Substitutions in a nanobody against UPF0122 protein BN742_01105

The target is UPF0122 protein BN742_01105 from Bacillota: MSLEKTERVNQLLDLYEQLLTAKQKDIMTLYYRYDYSLSEIANELKVSRTAIFDMIKRTTKLLEKYESCVQMFQLKEALWKVLPSLTKQDQKQIRAILERDD

The starting nanobody, numbered sequentially along its chain: QVQLVESGGGLVQPGGSLRLSCVASGFAISIYQMNWFRQAPGKEREFVAGVGGYDGRPYYADSVKGRFTVSRDDAKNTVYLQMNSLKPEDTGVYYCKRRDEDSEYPLWGQGTQVTVSS

Co-folded model of the target and the binder:
């Protein structure tokens, strides 16, 4: 798994983690945010490594499906690209919206 | 040739502070998530804090949020962990880890001992 994929998945988790079950969110946090191995997570949760891998894979696909439908990440990226061409006042206002914790 | 070396551990009283350093050799940390883990005697190692490579994003375990601050200095090829308001349960060996692509062959430092006791 590439380092860019890890950052992508964490960005999608920031946007959509509240749509996941508690178990899905916990496993994704352990793997993608806290950098535990599949084996470490499997040992902690007392399930097989294959079960953890399958859960991560399916949850990642689910996050990408949410993004394909909602496109919140793409919208935010498009706004970030336009920001330098705006007035300083507009930049301040748009940046406040983009950096809102939701 | 590739290695991580931690330093800055020691004995400190509850409520005290320590700053850990992790110096990388043989590679540039600039694109890697760099993490701190700790291991208390008789326990499995646990995540403490980390900082993303491309985005510089910090991550914290719930048990240390508000007390610890992770940072990186890419020019010095070094990761730091500022530990404030230390508690006896923070005692352990603190390891620096470079996140690897699949987390099966990660690079670990040798660790630095942190002991919090009165």
């Amino acid at each position: 798994m590439s380092l860019e994929k890890t950052e992508r998945v964490n960005q999608l988790l920031d946007l959509y983690e509240q749509l996941l079950t508690a178990k899905q969110k916990d496993i994704m946090t352990l793997y993608y945010r806290y950098d535990y191995s599949l084996s470490e997570i499997a040992n902690e949760l007392k399930v097989s490594r294959t079960a953890i891998f399958d859960m991560i894979k399916r949850t990642t696909k689910l996050l990408e499906k949410y993004e394909s439908c909602v496109q919140m990440f793409q919208l935010k990226e498009a706004l970030w690209k336009v920001l330098p061409s705006l007035t300083k006042q507009d930049q301040k206002q748009i940046r406040a919206i983009l950096e809102r914790d939701d | 040739q590739v290695q991580l070396v931690e330093s800055g551990g020691g004995l400190v009283q509850p409520g005290g502070s320590l700053r850990l350093s992790c110096v990388a050799s043989g590679f540039a940390i600039s694109i890697y998530q760099m993490n701190w883990f700790r291991q208390a005697p008789g326990k499995e190692r646990e995540f403490v804090a980390g900082v993303g490579g491309y985005d510089g994003r910090p991550y914290y375990a719930d048990s240390v949020k508000g007390r610890f601050t992770v940072s990186r200095d890419d020019a010095k090829n070094t990761v730091y962990l500022q530990m404030n308001s230390l508690k006896p349960e923070d005692t352990g060996v603190y390891y620096c880890k470079r996140r690897d692509e699949d987390s099966e062959y990660p690079l670990w430092g040798q660790g630095t001992q942190v002991t919090v006791s009165s």

All structures and binding outcomes here are computed predictions, and none has been measured.

Round 1. We begin in CDR2, changing aspartate 55 to phenylalanine and arginine 57 to leucine. Asp55 sits near the target's like-charged Glu7, while Arg57 forms a salt bridge with target Asp14 and lies near target Arg33. Predicted affinity decreases, so the starting design remains the parent, our best design so far. Phe55 rests against target Gln11, Leu57 finds no steady partner, and the pose shifts. Losing the salt bridge may outweigh any relief from repulsion.

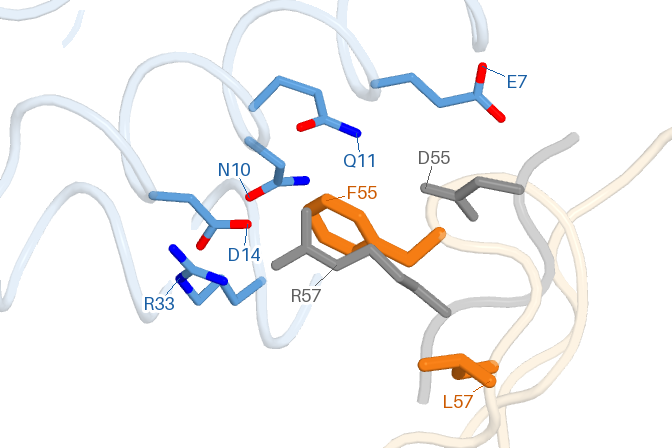
Aspartate 55 to phenylalanine and arginine 57 to leucine, with old side chains gray, new ones orange, and target residues, including Glu7, Gln11, Asp14 and Arg33, blue. Here and below, any dashes link polar atoms that lie close in one sampled model; the text goes by what most predictions agree on, which may be fewer bonds.

Round 2. In CDR3, we change arginine 99 to phenylalanine. On the target, Arg99 hydrogen-bonds to the backbone of Tyr31 and Tyr32, packs against Tyr32 and Asp35, and forms a salt bridge with Asp35. Predicted affinity decreases sharply. The variant cannot be placed reliably, probably because phenylalanine offers neither a charge nor side-chain hydrogen bonds.

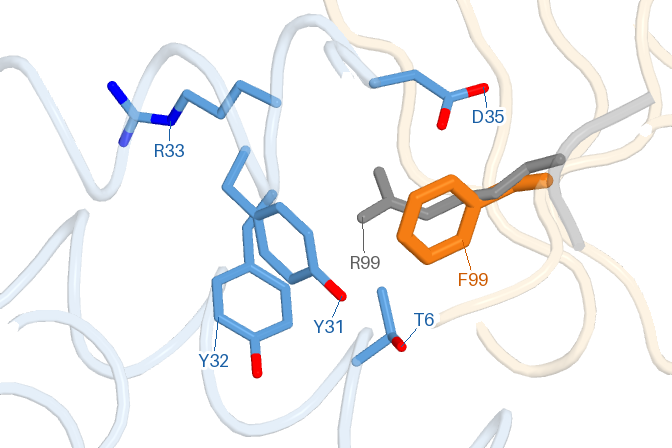
Arginine 99 to phenylalanine, beside target Tyr31, Tyr32 and Asp35.

Round 3. Next come asparagine 35 to arginine in CDR1 and glycine 53 to alanine in CDR2. Asn35 hydrogen-bonds to target Asp35, and Gly53 only grazes target Glu7. The result is a large decrease in predicted affinity. No convincing complex emerges; either larger residue could be crowding the interface.

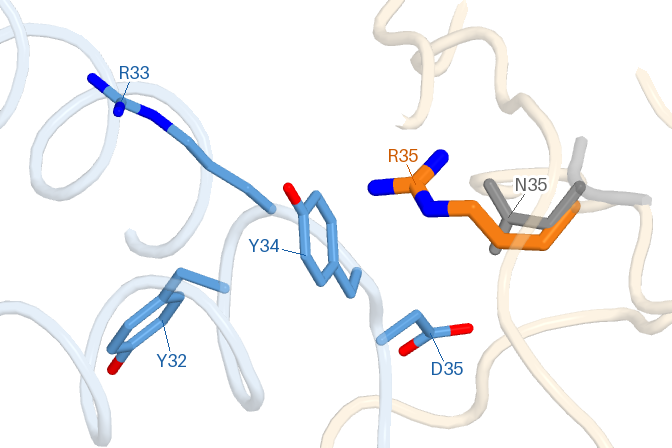
Asparagine 35 to arginine, near target Tyr34 and Asp35.

Round 4. Within CDR1, we change isoleucine 31 to valine and asparagine 35 to serine. Ile31 brushes target Leu3, and Asn35 has its hydrogen bond to target Asp35. Predicted affinity is essentially unchanged, and we keep the parent. Both new residues touch those partners only lightly, while nearby backbone hydrogen bonds rearrange. The Asn35 bond looks dispensable, at least in this pairing.

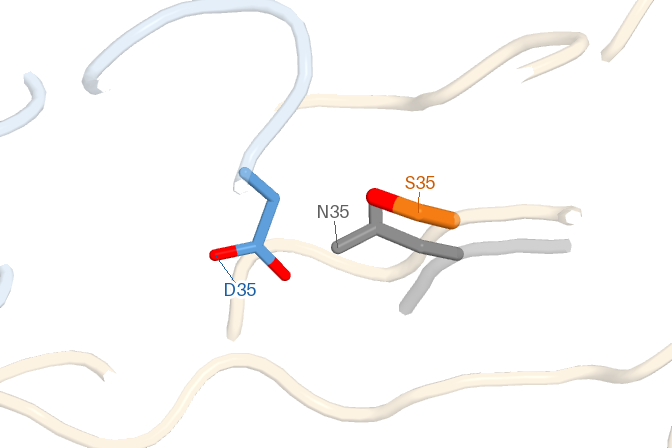
Asparagine 35 to serine, next to target Asp35.

Round 5. Now we pair tyrosine 32 to asparagine, in CDR1, with arginine 99 to leucine. The binder's Tyr32 leans on target Leu3, while Arg99 holds target Tyr31, Tyr32 and Asp35. Predicted affinity decreases steeply. The pose becomes uncertain. Losing Arg99 is the likely cause, although Asn32 may contribute.

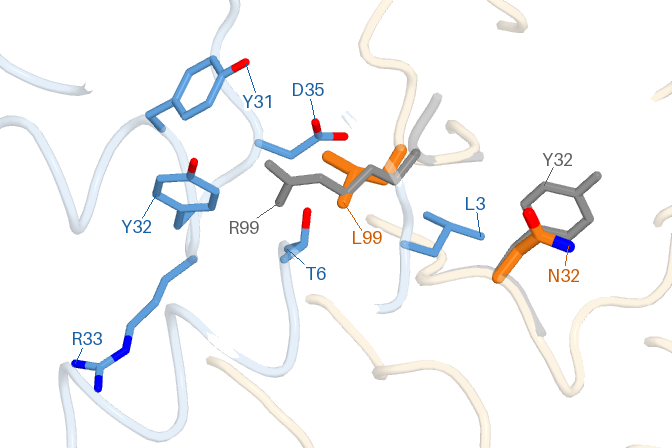
Tyrosine 32 to asparagine and arginine 99 to leucine, laid onto the parent's pose near target Leu3, Tyr32 and Asp35.

Round 6. The substitutions are tyrosine 54 to phenylalanine in CDR2 and lysine 97 to arginine in CDR3. Tyr54 packs against target Glu4 and Glu7, with a backbone hydrogen bond to Glu7; Lys97 grips target Asp35 by salt bridge, packing and a hydrogen bond to its backbone. Predicted affinity holds about level, and the parent stays. Phe54 retains only the Glu7 packing, while Arg97 keeps the grip and adds a salt bridge to target Glu40. Gains and losses may cancel.

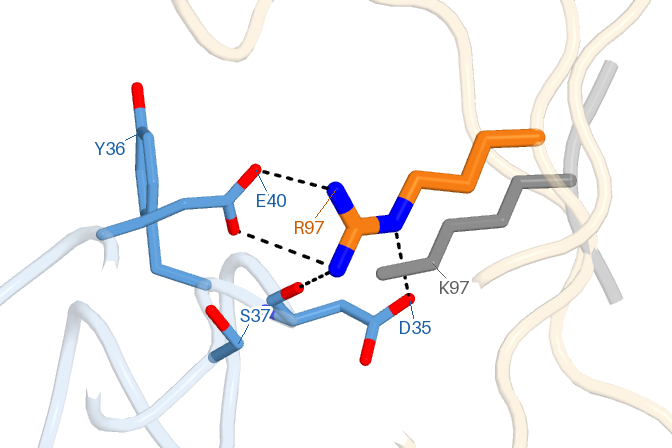
Lysine 97 to arginine, with target Asp35 and Glu40.

Round 7. We change arginine 99 to histidine, replacing the side chain that links the target's Tyr31 and Tyr32 backbone with Asp35. Here predicted affinity decreases. In a shifted pose, His99 packs against target Thr6, Tyr32 and Asp35 and hydrogen-bonds to the last two, but loses the salt bridge and the Tyr31 bond. Shorter and mostly neutral, histidine seems only a partial stand-in.

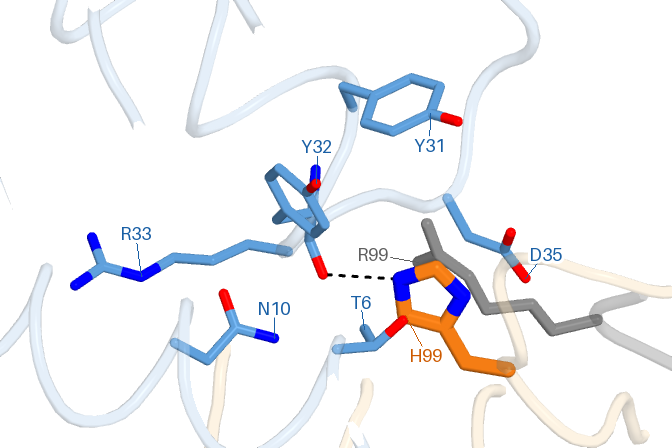
Arginine 99 to histidine, among target Thr6, Tyr31, Tyr32 and Asp35.

Round 8. This round combines isoleucine 29 to valine, in CDR1, with arginine 99 to tyrosine. Ile29 has no regular contact with the target, whereas Arg99 bonds to target Tyr31, Tyr32 and Asp35. We see a large decrease in predicted affinity. With no dependable pose to inspect, suspicion falls on position 99, where the contacts were.

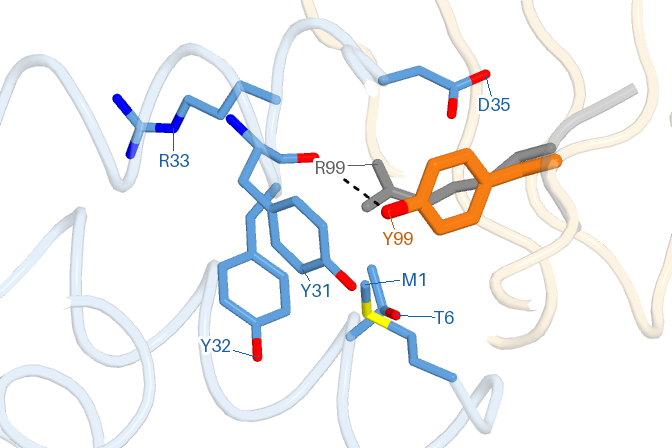
Arginine 99 to tyrosine, near target Tyr31, Tyr32 and Asp35.

Round 9. We try isoleucine 31 to serine with arginine 99 to phenylalanine. Ile31 just reaches target Leu3, and Arg99 is paired with target Asp35. Predicted affinity decreases greatly. The complex is unresolved, as with Phe99 alone, so we learn little about Ser31.

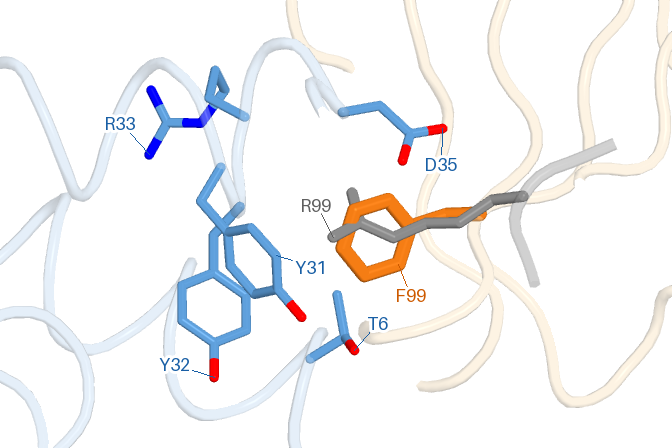
Arginine 99 to phenylalanine, with target Thr6, Tyr32 and Asp35.

Round 10. Here arginine 99 to tyrosine stands alone, at the contact with target Tyr31, Tyr32 and Asp35. A steep decrease in predicted affinity follows. Again no reliable pose appears, so this substitution suffices to explain round 8. A hydroxyl on a rigid ring apparently cannot replace arginine's flexible, charged hydrogen-bond donor.

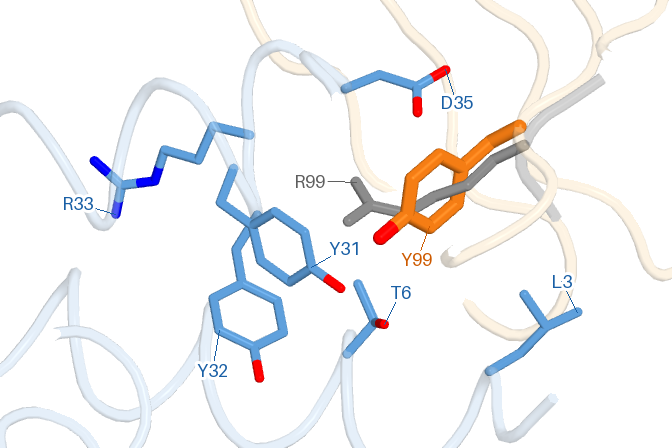
Arginine 99 to tyrosine, beside target Leu3, Tyr31, Tyr32 and Asp35.

Round 11. We change alanine 28 to threonine in CDR1 and glycine 52 to arginine in CDR2. Ala28 has no steady target partner, and Gly52 skims target Glu7. Predicted affinity increases, and this variant becomes the parent. Arg52 packs against target Asn10 and joins Arg57 in pairing with target Asp14. Elsewhere, the binder's Glu101 gains a hydrogen bond to target Thr6, and Asp55 no longer sits near target Glu7. Since Thr28 makes no lasting contact, the new salt bridge is the likelier cause, though it is not tested alone.

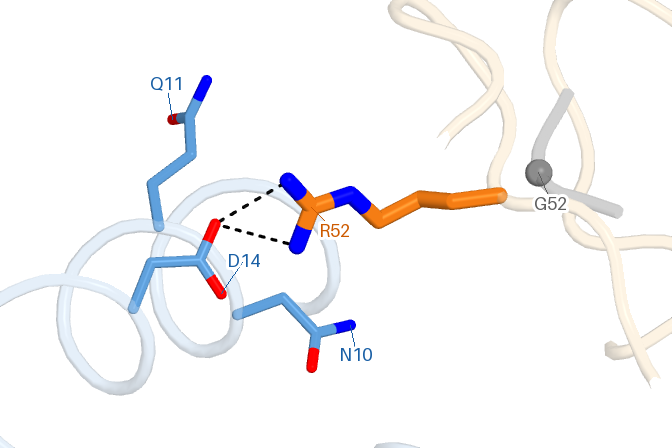
Glycine 52 to arginine, facing target Asn10, Gln11 and Asp14.

Round 12. From this parent, we take arginine 52 to lysine and, in CDR3, glutamate 101 to leucine. Arg52 contacts target Asn10 and Asp14; Glu101 packs against target Leu3 and Thr6 and hydrogen-bonds to Thr6. Predicted affinity decreases sharply. No trustworthy pose remains. Leucine cannot make glutamate's side-chain hydrogen bond, and lysine is a less versatile partner than arginine, but we cannot separate their effects.

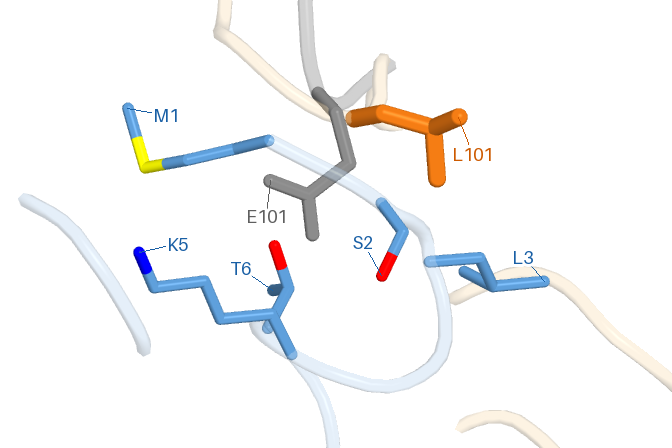
Glutamate 101 to leucine, near target Met1, Leu3 and Thr6.

Round 13. We combine glutamine 33 to phenylalanine, in CDR1, with arginine 52 to lysine. Gln33 hydrogen-bonds to the backbone of target Arg33, and Arg52 meets target Asn10 and Asp14. This time predicted affinity decreases. Phe33 trades the hydrogen bond for packing against target Thr6 and Glu7. Lys52 keeps the salt bridge but loses Asn10 and approaches the like-charged target Arg33. The binder's Tyr60 also loses its backbone bond to target Tyr34. Either substitution could be responsible.

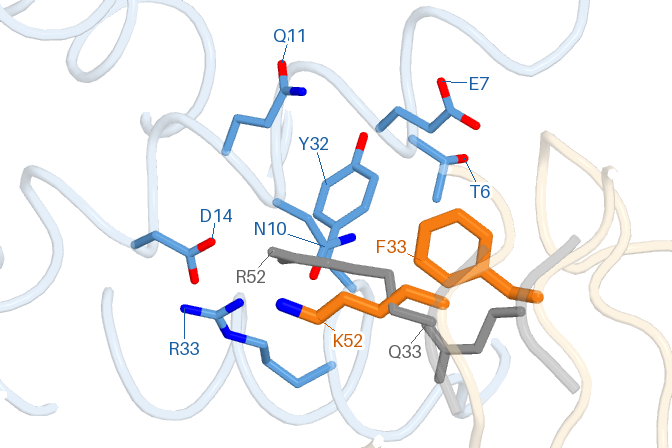
Glutamine 33 to phenylalanine and arginine 52 to lysine, with target Thr6, Glu7, Asp14 and Arg33.

Round 14. Now we change glutamate 101 to tyrosine, where the parent touches target Leu3 and hydrogen-bonds to target Thr6. Predicted affinity increases, giving us a new parent. Tyr101 packs against target Ser2, Leu3 and Thr6, and its backbone hydrogen-bonds to that of target Met1. Some packing is lost elsewhere, including Arg52 against target Asn10, but Arg99 regains a bond to the target's Tyr32 backbone that lapsed in round 11. The broad ring probably covers the target's N-terminus better than glutamate does.

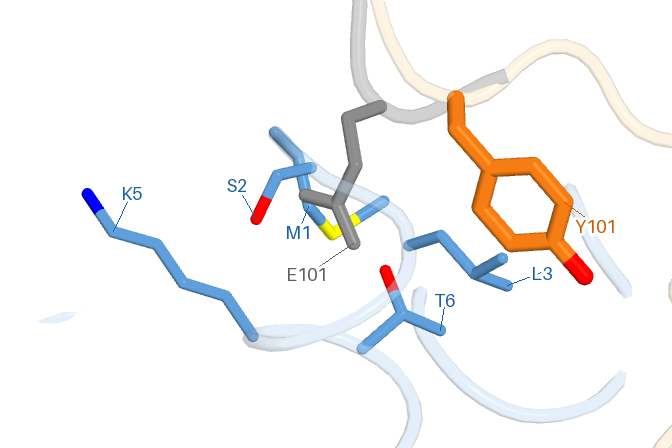
Glutamate 101 to tyrosine, against target Met1, Ser2, Leu3 and Thr6.

Round 15. We pair aspartate 55 to serine with arginine 99 to phenylalanine. Asp55 now lies near the target's like-charged Asp14, and Arg99 engages target Tyr31, Tyr32 and Asp35. The decrease in predicted affinity is large. The binder has no settled placement, and any benefit from removing the repulsion is probably masked by Phe99.

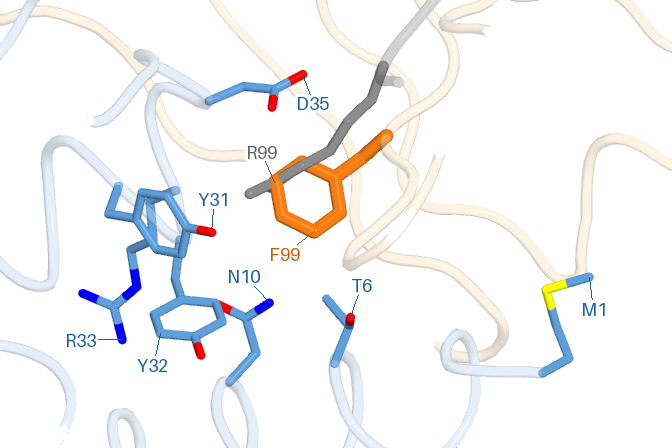
Arginine 99 to phenylalanine, near target Met1, Tyr31, Tyr32 and Asp35.

Round 16. We change glutamine 33 to arginine, at the hydrogen bond to the backbone of target Arg33. Predicted affinity decreases steeply. No credible pose is left to explain why, but a longer, positive side chain may fit poorly so close to a target arginine.

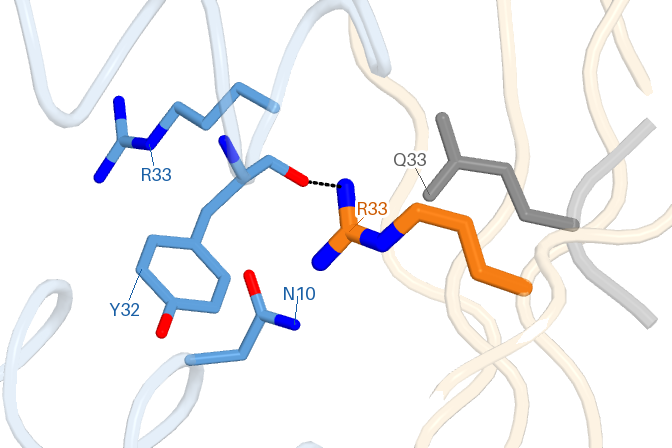
Glutamine 33 to arginine, beside target Asn10, Tyr32 and Arg33.

The best design comes from round 14 and carries alanine 28 to threonine, glycine 52 to arginine and glutamate 101 to tyrosine. Its predicted affinity is far higher than the starting design's, and its interface is modelled with moderate confidence.

Its sequence is: QVQLVESGGGLVQPGGSLRLSCVASGFTISIYQMNWFRQAPGKEREFVAGVRGYDGRPYYADSVKGRFTVSRDDAKNTVYLQMNSLKPEDTGVYYCKRRDYDSEYPLWGQGTQVTVSS

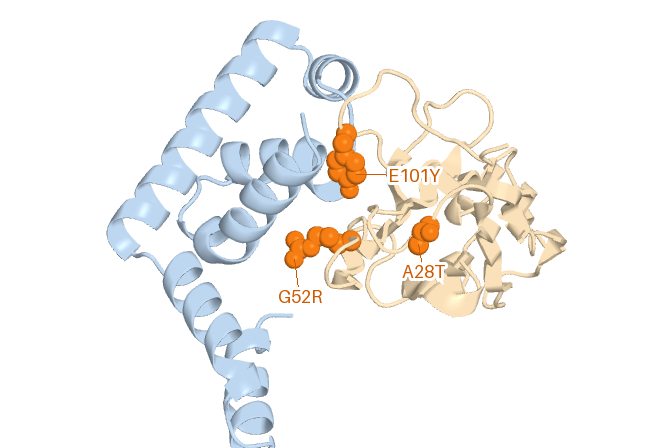
The whole final complex, with the target pale blue, the binder pale orange, and side chains that differ from the start as orange spheres.

So what does this target want? The predictions favor positive charge facing its aspartates: the binder's Arg52 and Arg57 at Asp14, and Arg99 with lysine or arginine 97 at Asp35. Arg99, which also bonds to the target's backbone, has the clearest support, since every replacement tried lowers predicted affinity. Against the target's N-terminus, the predictions favor tyrosine at binder position 101. The binder's Phe37, Phe47 and Tyr59 supply aromatic packing against the target's Arg33, Tyr34 and Tyr36, though these positions are untested.

The predictions argue against ring or hydrophobic side chains at binder position 99, and against adding positive charge indiscriminately. Neutral, polar glutamine fares best at binder position 33, and a small polar residue seems the safer choice at 35.